Substitutions in a minibinder against bacterial shikimate kinase

The target is bacterial shikimate kinase: MKPLFLVGYMGCGKSTLGRKLARRLGVDFIDTDALVEEREGASVADVFRYEGEERFREAERRVLDEVIAGASFAVVSTGGGLPTWRDNMPCMNAVGHTVYLRRSPEQIARRLSPYGRRKRPRLQGLDDEQLVAFMRGDMAAREPFYAQASLVVDCDPMSDDELVEHIVQTFSDRG

The starting binder is: PEYIKPVIKKLQTLMRLALRGFELDDKSAEEILESYETNPAFRKSIYAVFKDTYEYYEEQKAAQ

Predicted starting complex, target first:
């Protein structure tokens, strides 16, 4: 069976849902942010802040290449910006299935903690309405990349358990 | 105290990242110093290294 790559904006549930999905399928769970942190010896926030976006995206690509070369069936949670970089989406689609976990900007904004907001400089100084507006624009810019996914799932109306079973059923049917 | 080792490691890590961000990680001390003297963005990054390290120190101290 081919790897399942989870793509989507921050706060869409890639890690939480990904771990549940991996347990349900009896496979490994891989988090590209965790691998970047392991390879760099630093948090992704620090890598992004100090080395800059381009070097961070290059580190993400190296981790993605490692995962693809491993060729093992796994559920892979990808960082929110990973799908937007170079040909990462086509590369994932060539070797596995991609699942876009789509949520509304309002739902994502409600899910962000004060700590999560502090770690993201672009979110500083925004009230709740401004945050939603910022995220709506940012998500719209990323949509063309996420929409390249093999499966697009509207997460808002579903529980995590429903999402897991929907995804499992979809790829069992495609078989 | 035991919490000092993680703080030193944090400082070393952030400094490495900052130097890499300015393509200085494989440069001589003279080149790094010249960049510090001539590049305001690099100076700002170095200030952030120490500021973030101090905040990390406070977190480690409070978790004791």
């Amino acid at each position: 069976m081919k790897p399942l790559f989870l793509v989507g904006y921050m706060g869409c549930g890639k890690s939480t849902l990904g771990r549940k999905l991996a347990r349900r399928l009896g496979v490994d769970f891989i988090d590209t942010d965790a691998l970047v942190e392991e390879r760099e010896g630093a948090s992704v926030a620090d890598v992004f802040r100090y080395e800059g976006e381009e070097r961070f995206r290059e580190a993400e690509r190296r981790v993605l290449d490692e995962v693809i070369a491993g060729a093992s069936f796994a559920v892979v949670s990808t960082g929110g910006g990973l799908p937007t970089w170079r040909d990462n989406m086509p590369c994932m689609n060539a070797v596995g299935h991609t699942v876009y976990l789509r949520r509304s900007p309002e739902q994502i904004a409600r899910r962000l903690s004060p700590y999560g907001r502090r770690k993201r400089p672009r979110l500083q100084g925004l009230d709740d309405e401004q945050l939603v507006a910022f995220m709506r624009g940012d998500m719209a810019a990323r949509e063309p990349f996420y929409a390249q996914a093999s499966l697009v799932v509207d997460c808002d109306p579903m529980s995590d358990d429903e999402l897991v079973e929907h995804i499992v059923q979809t790829f069992s049917d495609r078989g | 105290p035991e919490y000092i080792k993680p703080v030193i490691k944090k400082l070393q890590t952030l400094m490495r990242l900052a130097l890499r961000g300015f393509e200085l990680d494989d440069k001589s001390a003279e080149e790094i110093l010249e960049s510090y003297e001539t590049n305001p963005a690099f100076r700002k990054s170095i200030y952030a290294v120490f500021k973030d390290t101090y905040e990390y120190y406070e977190e480690q101290k409070a978790a004791q």

Every structure and binding outcome described here comes from computation, and none from measurement.

The first candidate, K10Y/R16H, is predicted to destabilize the complex severely. Both positions lie in the binder's helix 1, where K10 forms a salt bridge with target D46 and R16 hydrogen bonds to the backbone of target E40. The variant cannot be placed on the target with confidence, so its new contacts are unknown. Losing long, positively charged side chains beside an acidic surface is a plausible cause. The starting sequence remains the working design.

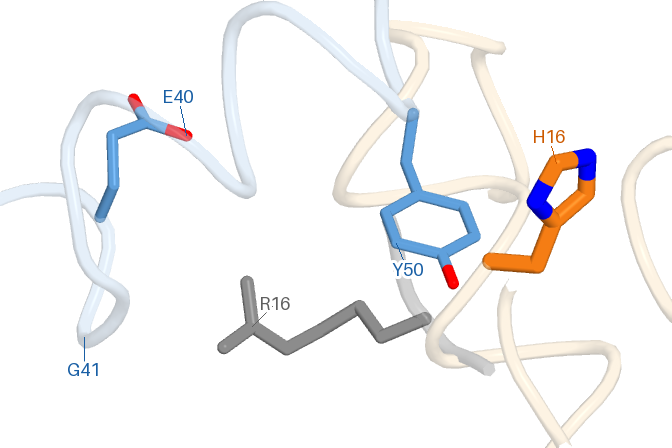
R16H is overlaid on the earlier pose near target E40, G41 and Y50, with the old side chain gray, the new one orange and target residues blue. Each close-up shows one of several predicted models, with close polar atoms joined by dashes; the discussion ignores those that don't recur across predictions.

With L14Y/D52M, predicted affinity is much lower. Binder L14, in helix 1, rests against target D46 and Y50. Binder D52, in helix 3, pairs with target R49 and hydrogen bonds to Y50, although it lies near the like charge of D46. Methionine would remove that repulsion but also the polar partnerships, and tyrosine may fit poorly at 14. No reliable binding mode emerges to tell these possibilities apart.

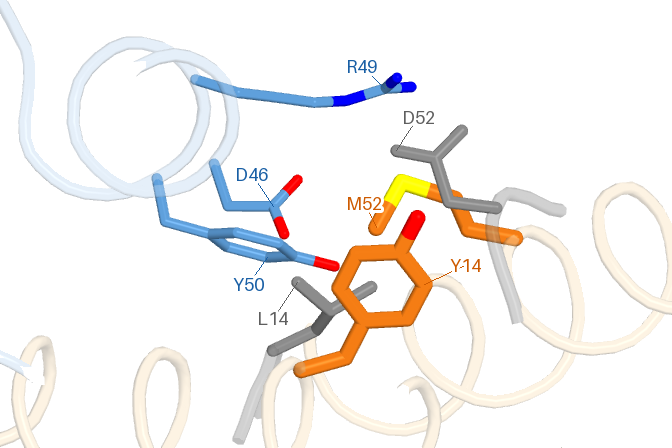
L14Y and D52M are shown with target D46, R49 and Y50.

R20H/V49D is computed to be highly unfavorable. From helix 1, binder R20 forms salt bridges with target E40 and E51 and a backbone hydrogen bond with target R55, while binder V49, in helix 3, lies against target Y50. The variant's placement is uncertain. Histidine probably lacks the reach and charge to serve the glutamates, and aspartate would put a charge where a nonpolar group meets the aromatic ring.

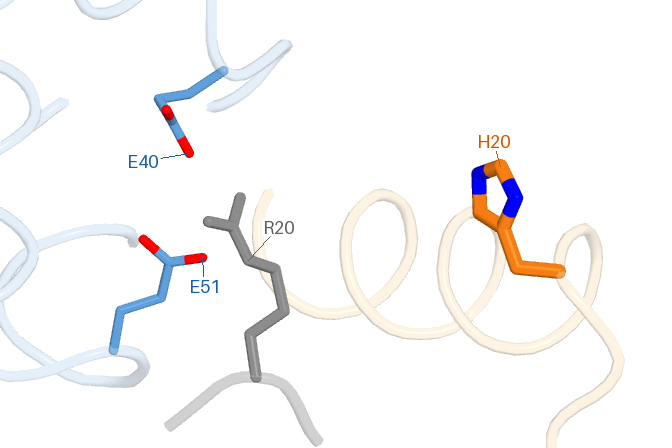
R20H is overlaid on the earlier pose beside target E40 and E51.

The modelled interaction gets far weaker with L17Y/A18F, both in helix 1. Binder L17 nestles among target A42, D46, V47, Y50 and E51, whereas binder A18 only grazes Y50. Aromatic rings at these neighboring positions may be too bulky for the space, though the variant yields no dependable pose in which to check.

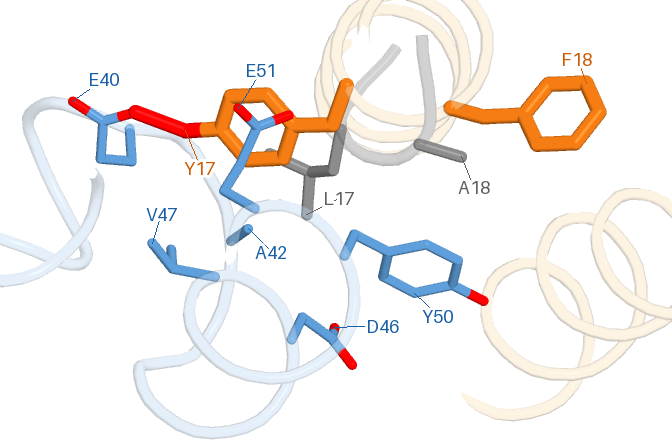
L17Y and A18F appear with target residues including A42, V47 and Y50.

A48D/Q60E, in helix 3, is predicted to stabilize the complex. Binder A48 touches target Y50 and makes a backbone hydrogen bond to it. D48 preserves those contacts and adds packing and a salt bridge with target R49. Binder position 60 has no persistent target contact before or after, so the new charge pair is the likelier explanation, although it is not tested alone. Both substitutions enter the working design.

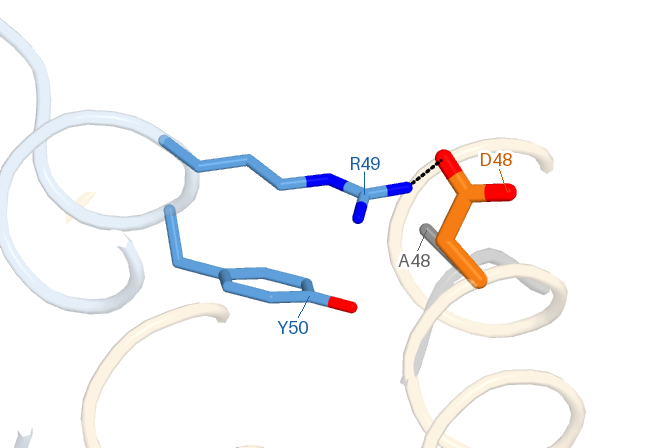
A48D is shown beside target R49 and Y50.

Predicted affinity is higher with L14R. In helix 1, arginine keeps leucine's packing against target D46 and Y50 and adds a salt bridge to D46. Its hydrocarbon stem and charged tip appear to suit a spot where a ring adjoins an acid. Contacts with target Y50 also rearrange: binder D52 now leans on it, binder D48 no longer does, and the backbone hydrogen bonds from binder D48 and V49 disappear. R14 is carried forward.

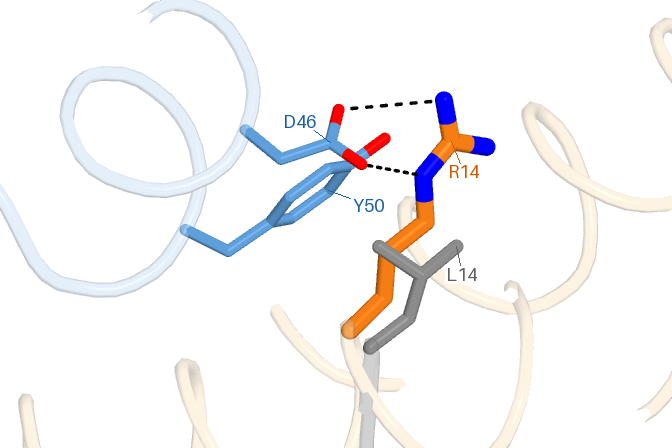
L14R is shown with target D46 and Y50.

For L17N/G21R, the computed effect is strongly unfavorable. In the working design's helix 1, L17 contacts target D46, V47, Y50 and E51, and G21 sits at the fringe of target E51 and R55. The variant finds no convincing position on the target. Asparagine may sacrifice nonpolar packing, and arginine may need room that glycine does not, so either could be responsible.

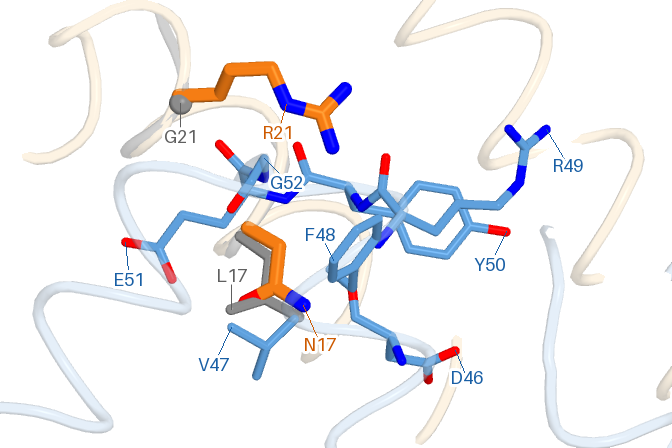
L17N and G21R are overlaid on the earlier pose near target D46, V47, Y50 and E51.

R20T lowers predicted affinity sharply. Binder R20 currently forms a salt bridge with target E40, lies along target E51 and makes a backbone hydrogen bond with target R55. With threonine, the pose becomes unreliable. This short, neutral side chain cannot replace the charge pairing, suggesting that length and positive charge matter here, consistent with the earlier candidate containing R20H.

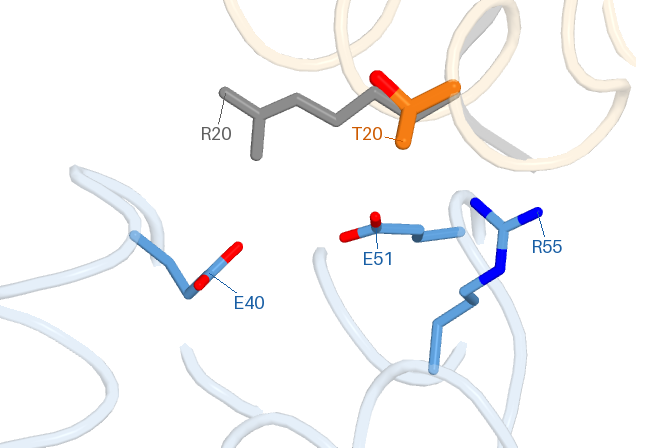
R20T is overlaid on the earlier pose with target E40, E51 and R55.

L17M/A18W is predicted to destabilize the complex greatly. Methionine replaces the branched binder leucine seated against target V47 and its neighbors, while tryptophan replaces an alanine that scarcely reaches target Y50. Looser packing and crowding are both possible, but no trustworthy arrangement is predicted, and the pair does not separate them.

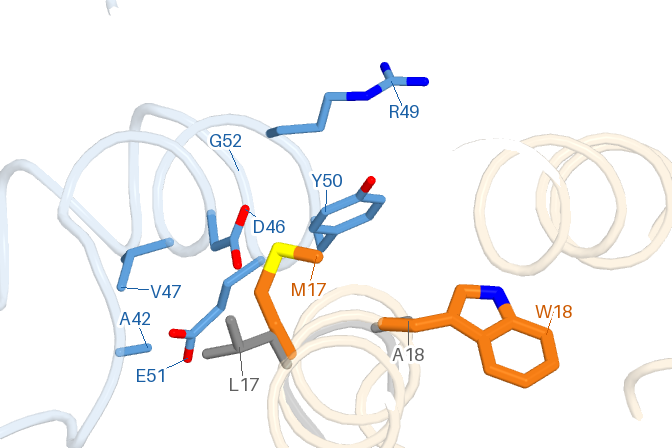
L17M and A18W are overlaid on the earlier pose near target A42, V47, Y50 and E51.

E23Q leaves predicted affinity about the same. Binder E23, in the loop after helix 1, forms a salt bridge with target R55, which the neutral glutamine only brushes. That bridge seems to contribute little overall, perhaps because water competes well for both charges. The working design keeps E23.

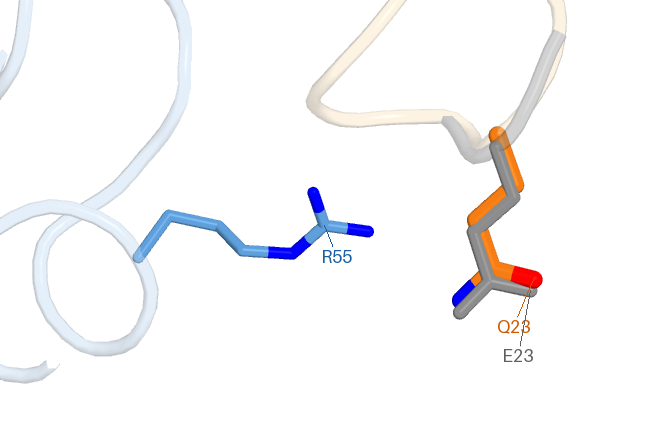
E23Q is shown next to target R55.

With G21N, the modelled interaction gets much weaker. Where glycine in helix 1 hardly meets the target, asparagine presses against target E51, and binder R20 loses its backbone hydrogen bond with target R55. The added side chain may prevent the helix from approaching closely. A new contact can evidently cost more than it provides.

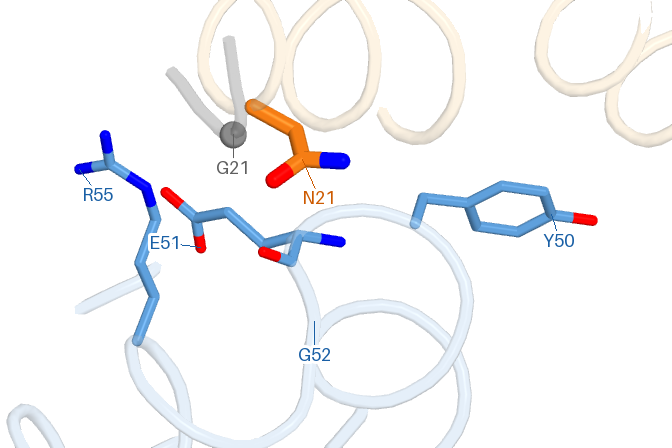
G21N appears with target Y50, E51, G52 and R55.

L17M alone is computed to be very unfavorable. The binder leucine's packing against target D46, V47, Y50 and E51 gives way to an uncertain pose, even with binder A18 unchanged. Since methionine is also nonpolar and similar in size, the site probably depends on leucine's branched shape as well as its hydrophobicity.

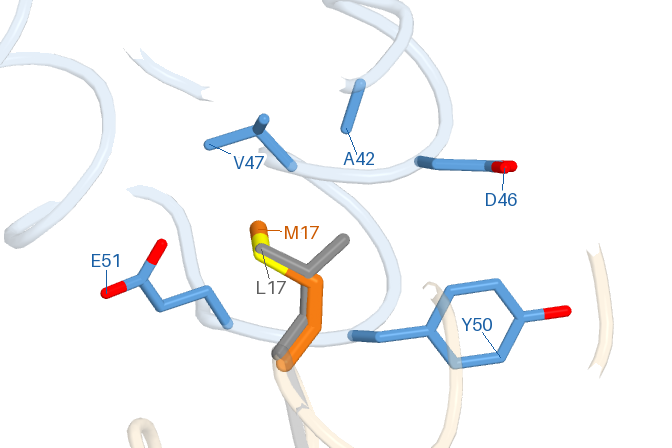
L17M is overlaid on the earlier pose among target A42, D46, V47, Y50 and E51.

S45L makes the modelled interaction stronger. Serine at this helix 3 position has no lasting contact with the target, whereas leucine reaches target Y50. Covering the aromatic ring with a nonpolar group apparently outweighs a new approach between the positive charges of binder K44 and target R49. L45 joins the working design.

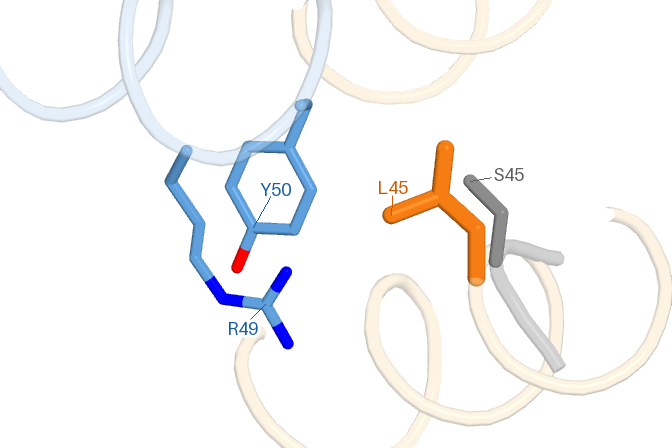
S45L is shown with target R49 and Y50.

Predicted affinity is far lower for T13R/R14L, in helix 1. Binder T13 sits against the small target A42, where arginine may be too large, and restoring leucine at 14 gives up that position's salt bridge with target D46. The variant has no well-defined placement. Earlier designs did dock with L14, which casts suspicion on T13R without isolating it.

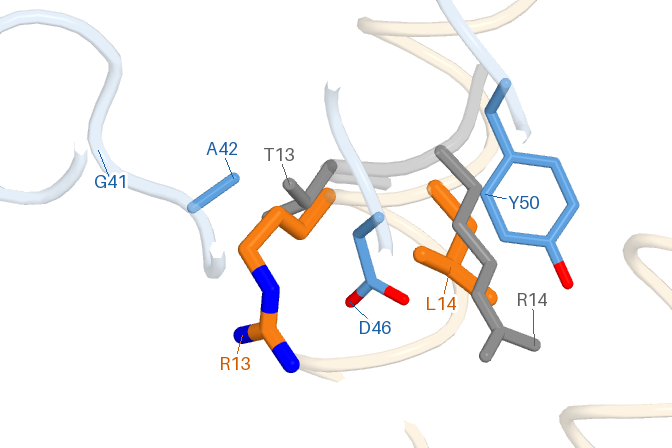
T13R and R14L appear with target G41, A42, D46 and Y50.

L45Q is predicted to destabilize the complex substantially. Like leucine, the binder's glutamine touches target Y50, and it adds hydrogen bonds to target R49 and to the backbone of R49 and Y50. Elsewhere, binder R20 comes near the like-charged target R62. These contacts do not readily explain so large a loss. Possibly the hydrogen bonds fail to repay the cost of stripping water from the amide. L45 stays.

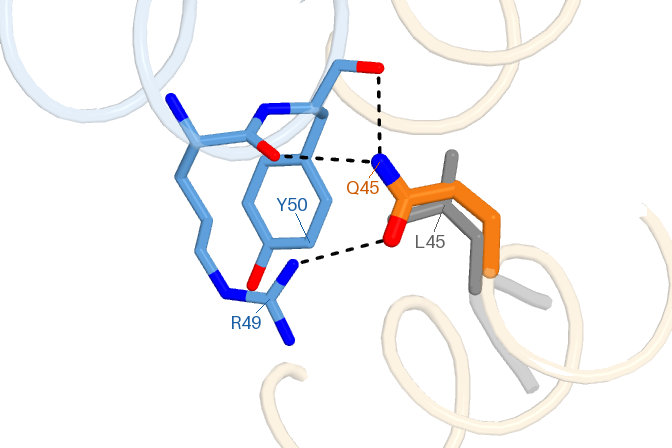
L45Q is shown beside target R49 and Y50.

P6K/E23N is computed to be favorable. In the binder's loop, N23 replaces the salt bridge to target R55 with a hydrogen bond, which agrees with the hint from E23Q that the charge is dispensable. Binder position 6 makes no regular target contact as either residue, though replacing proline could steady helix 1. The gain cannot be assigned to either substitution, and both are kept.

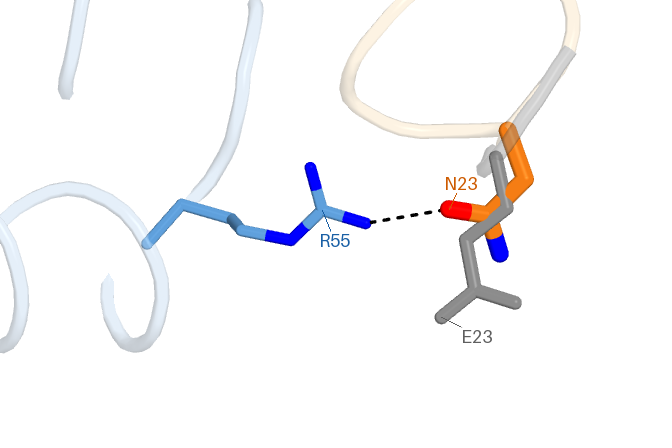
E23N is shown next to target R55.

The best design overall carries P6K/L14R/E23N/S45L/A48D/Q60E, with a confidently modelled interface and far higher predicted affinity than the start: PEYIKKVIKKLQTRMRLALRGFNLDDKSAEEILESYETNPAFRKLIYDVFKDTYEYYEEEKAAQ

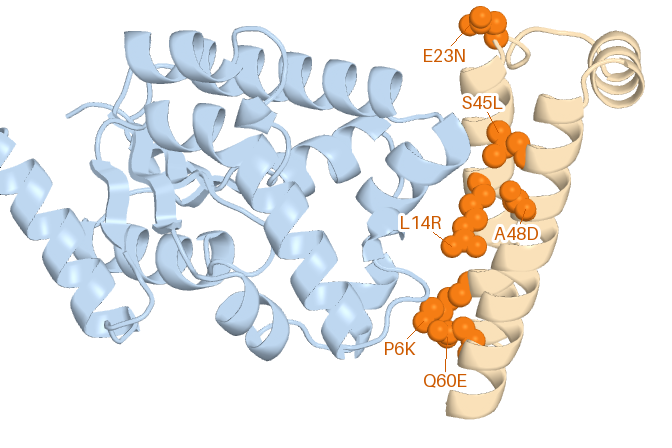
The whole final complex shows the target in pale blue and the binder in pale orange, with side chains that differ from the start as orange spheres.

Against this target, the predictions favor a helix 1 that surrounds a leucine with long, positive side chains. Binder L17 fits among target A42, D46, V47, Y50 and E51. Around it, binder K10 and R14 pair with target D46, binder R20 pairs with target E40 and E51, and binder R16 hydrogen bonds to the backbone of target E40 and G41. Small residues appear safest at binder positions 13, 18 and 21, although only 21 is tested alone. At loop position 23, a neutral hydrogen-bonding residue is enough to meet target R55.

On helix 3, the predictions favor acids at binder positions 48 and 52 facing target R49, and nonpolar side chains such as binder L45 and V49 against target Y50. They argue against reshaping binder L17, even to methionine, replacing R20 with a short neutral residue, enlarging G21, or trading the nonpolar contact of L45 for glutamine's extra hydrogen bonds.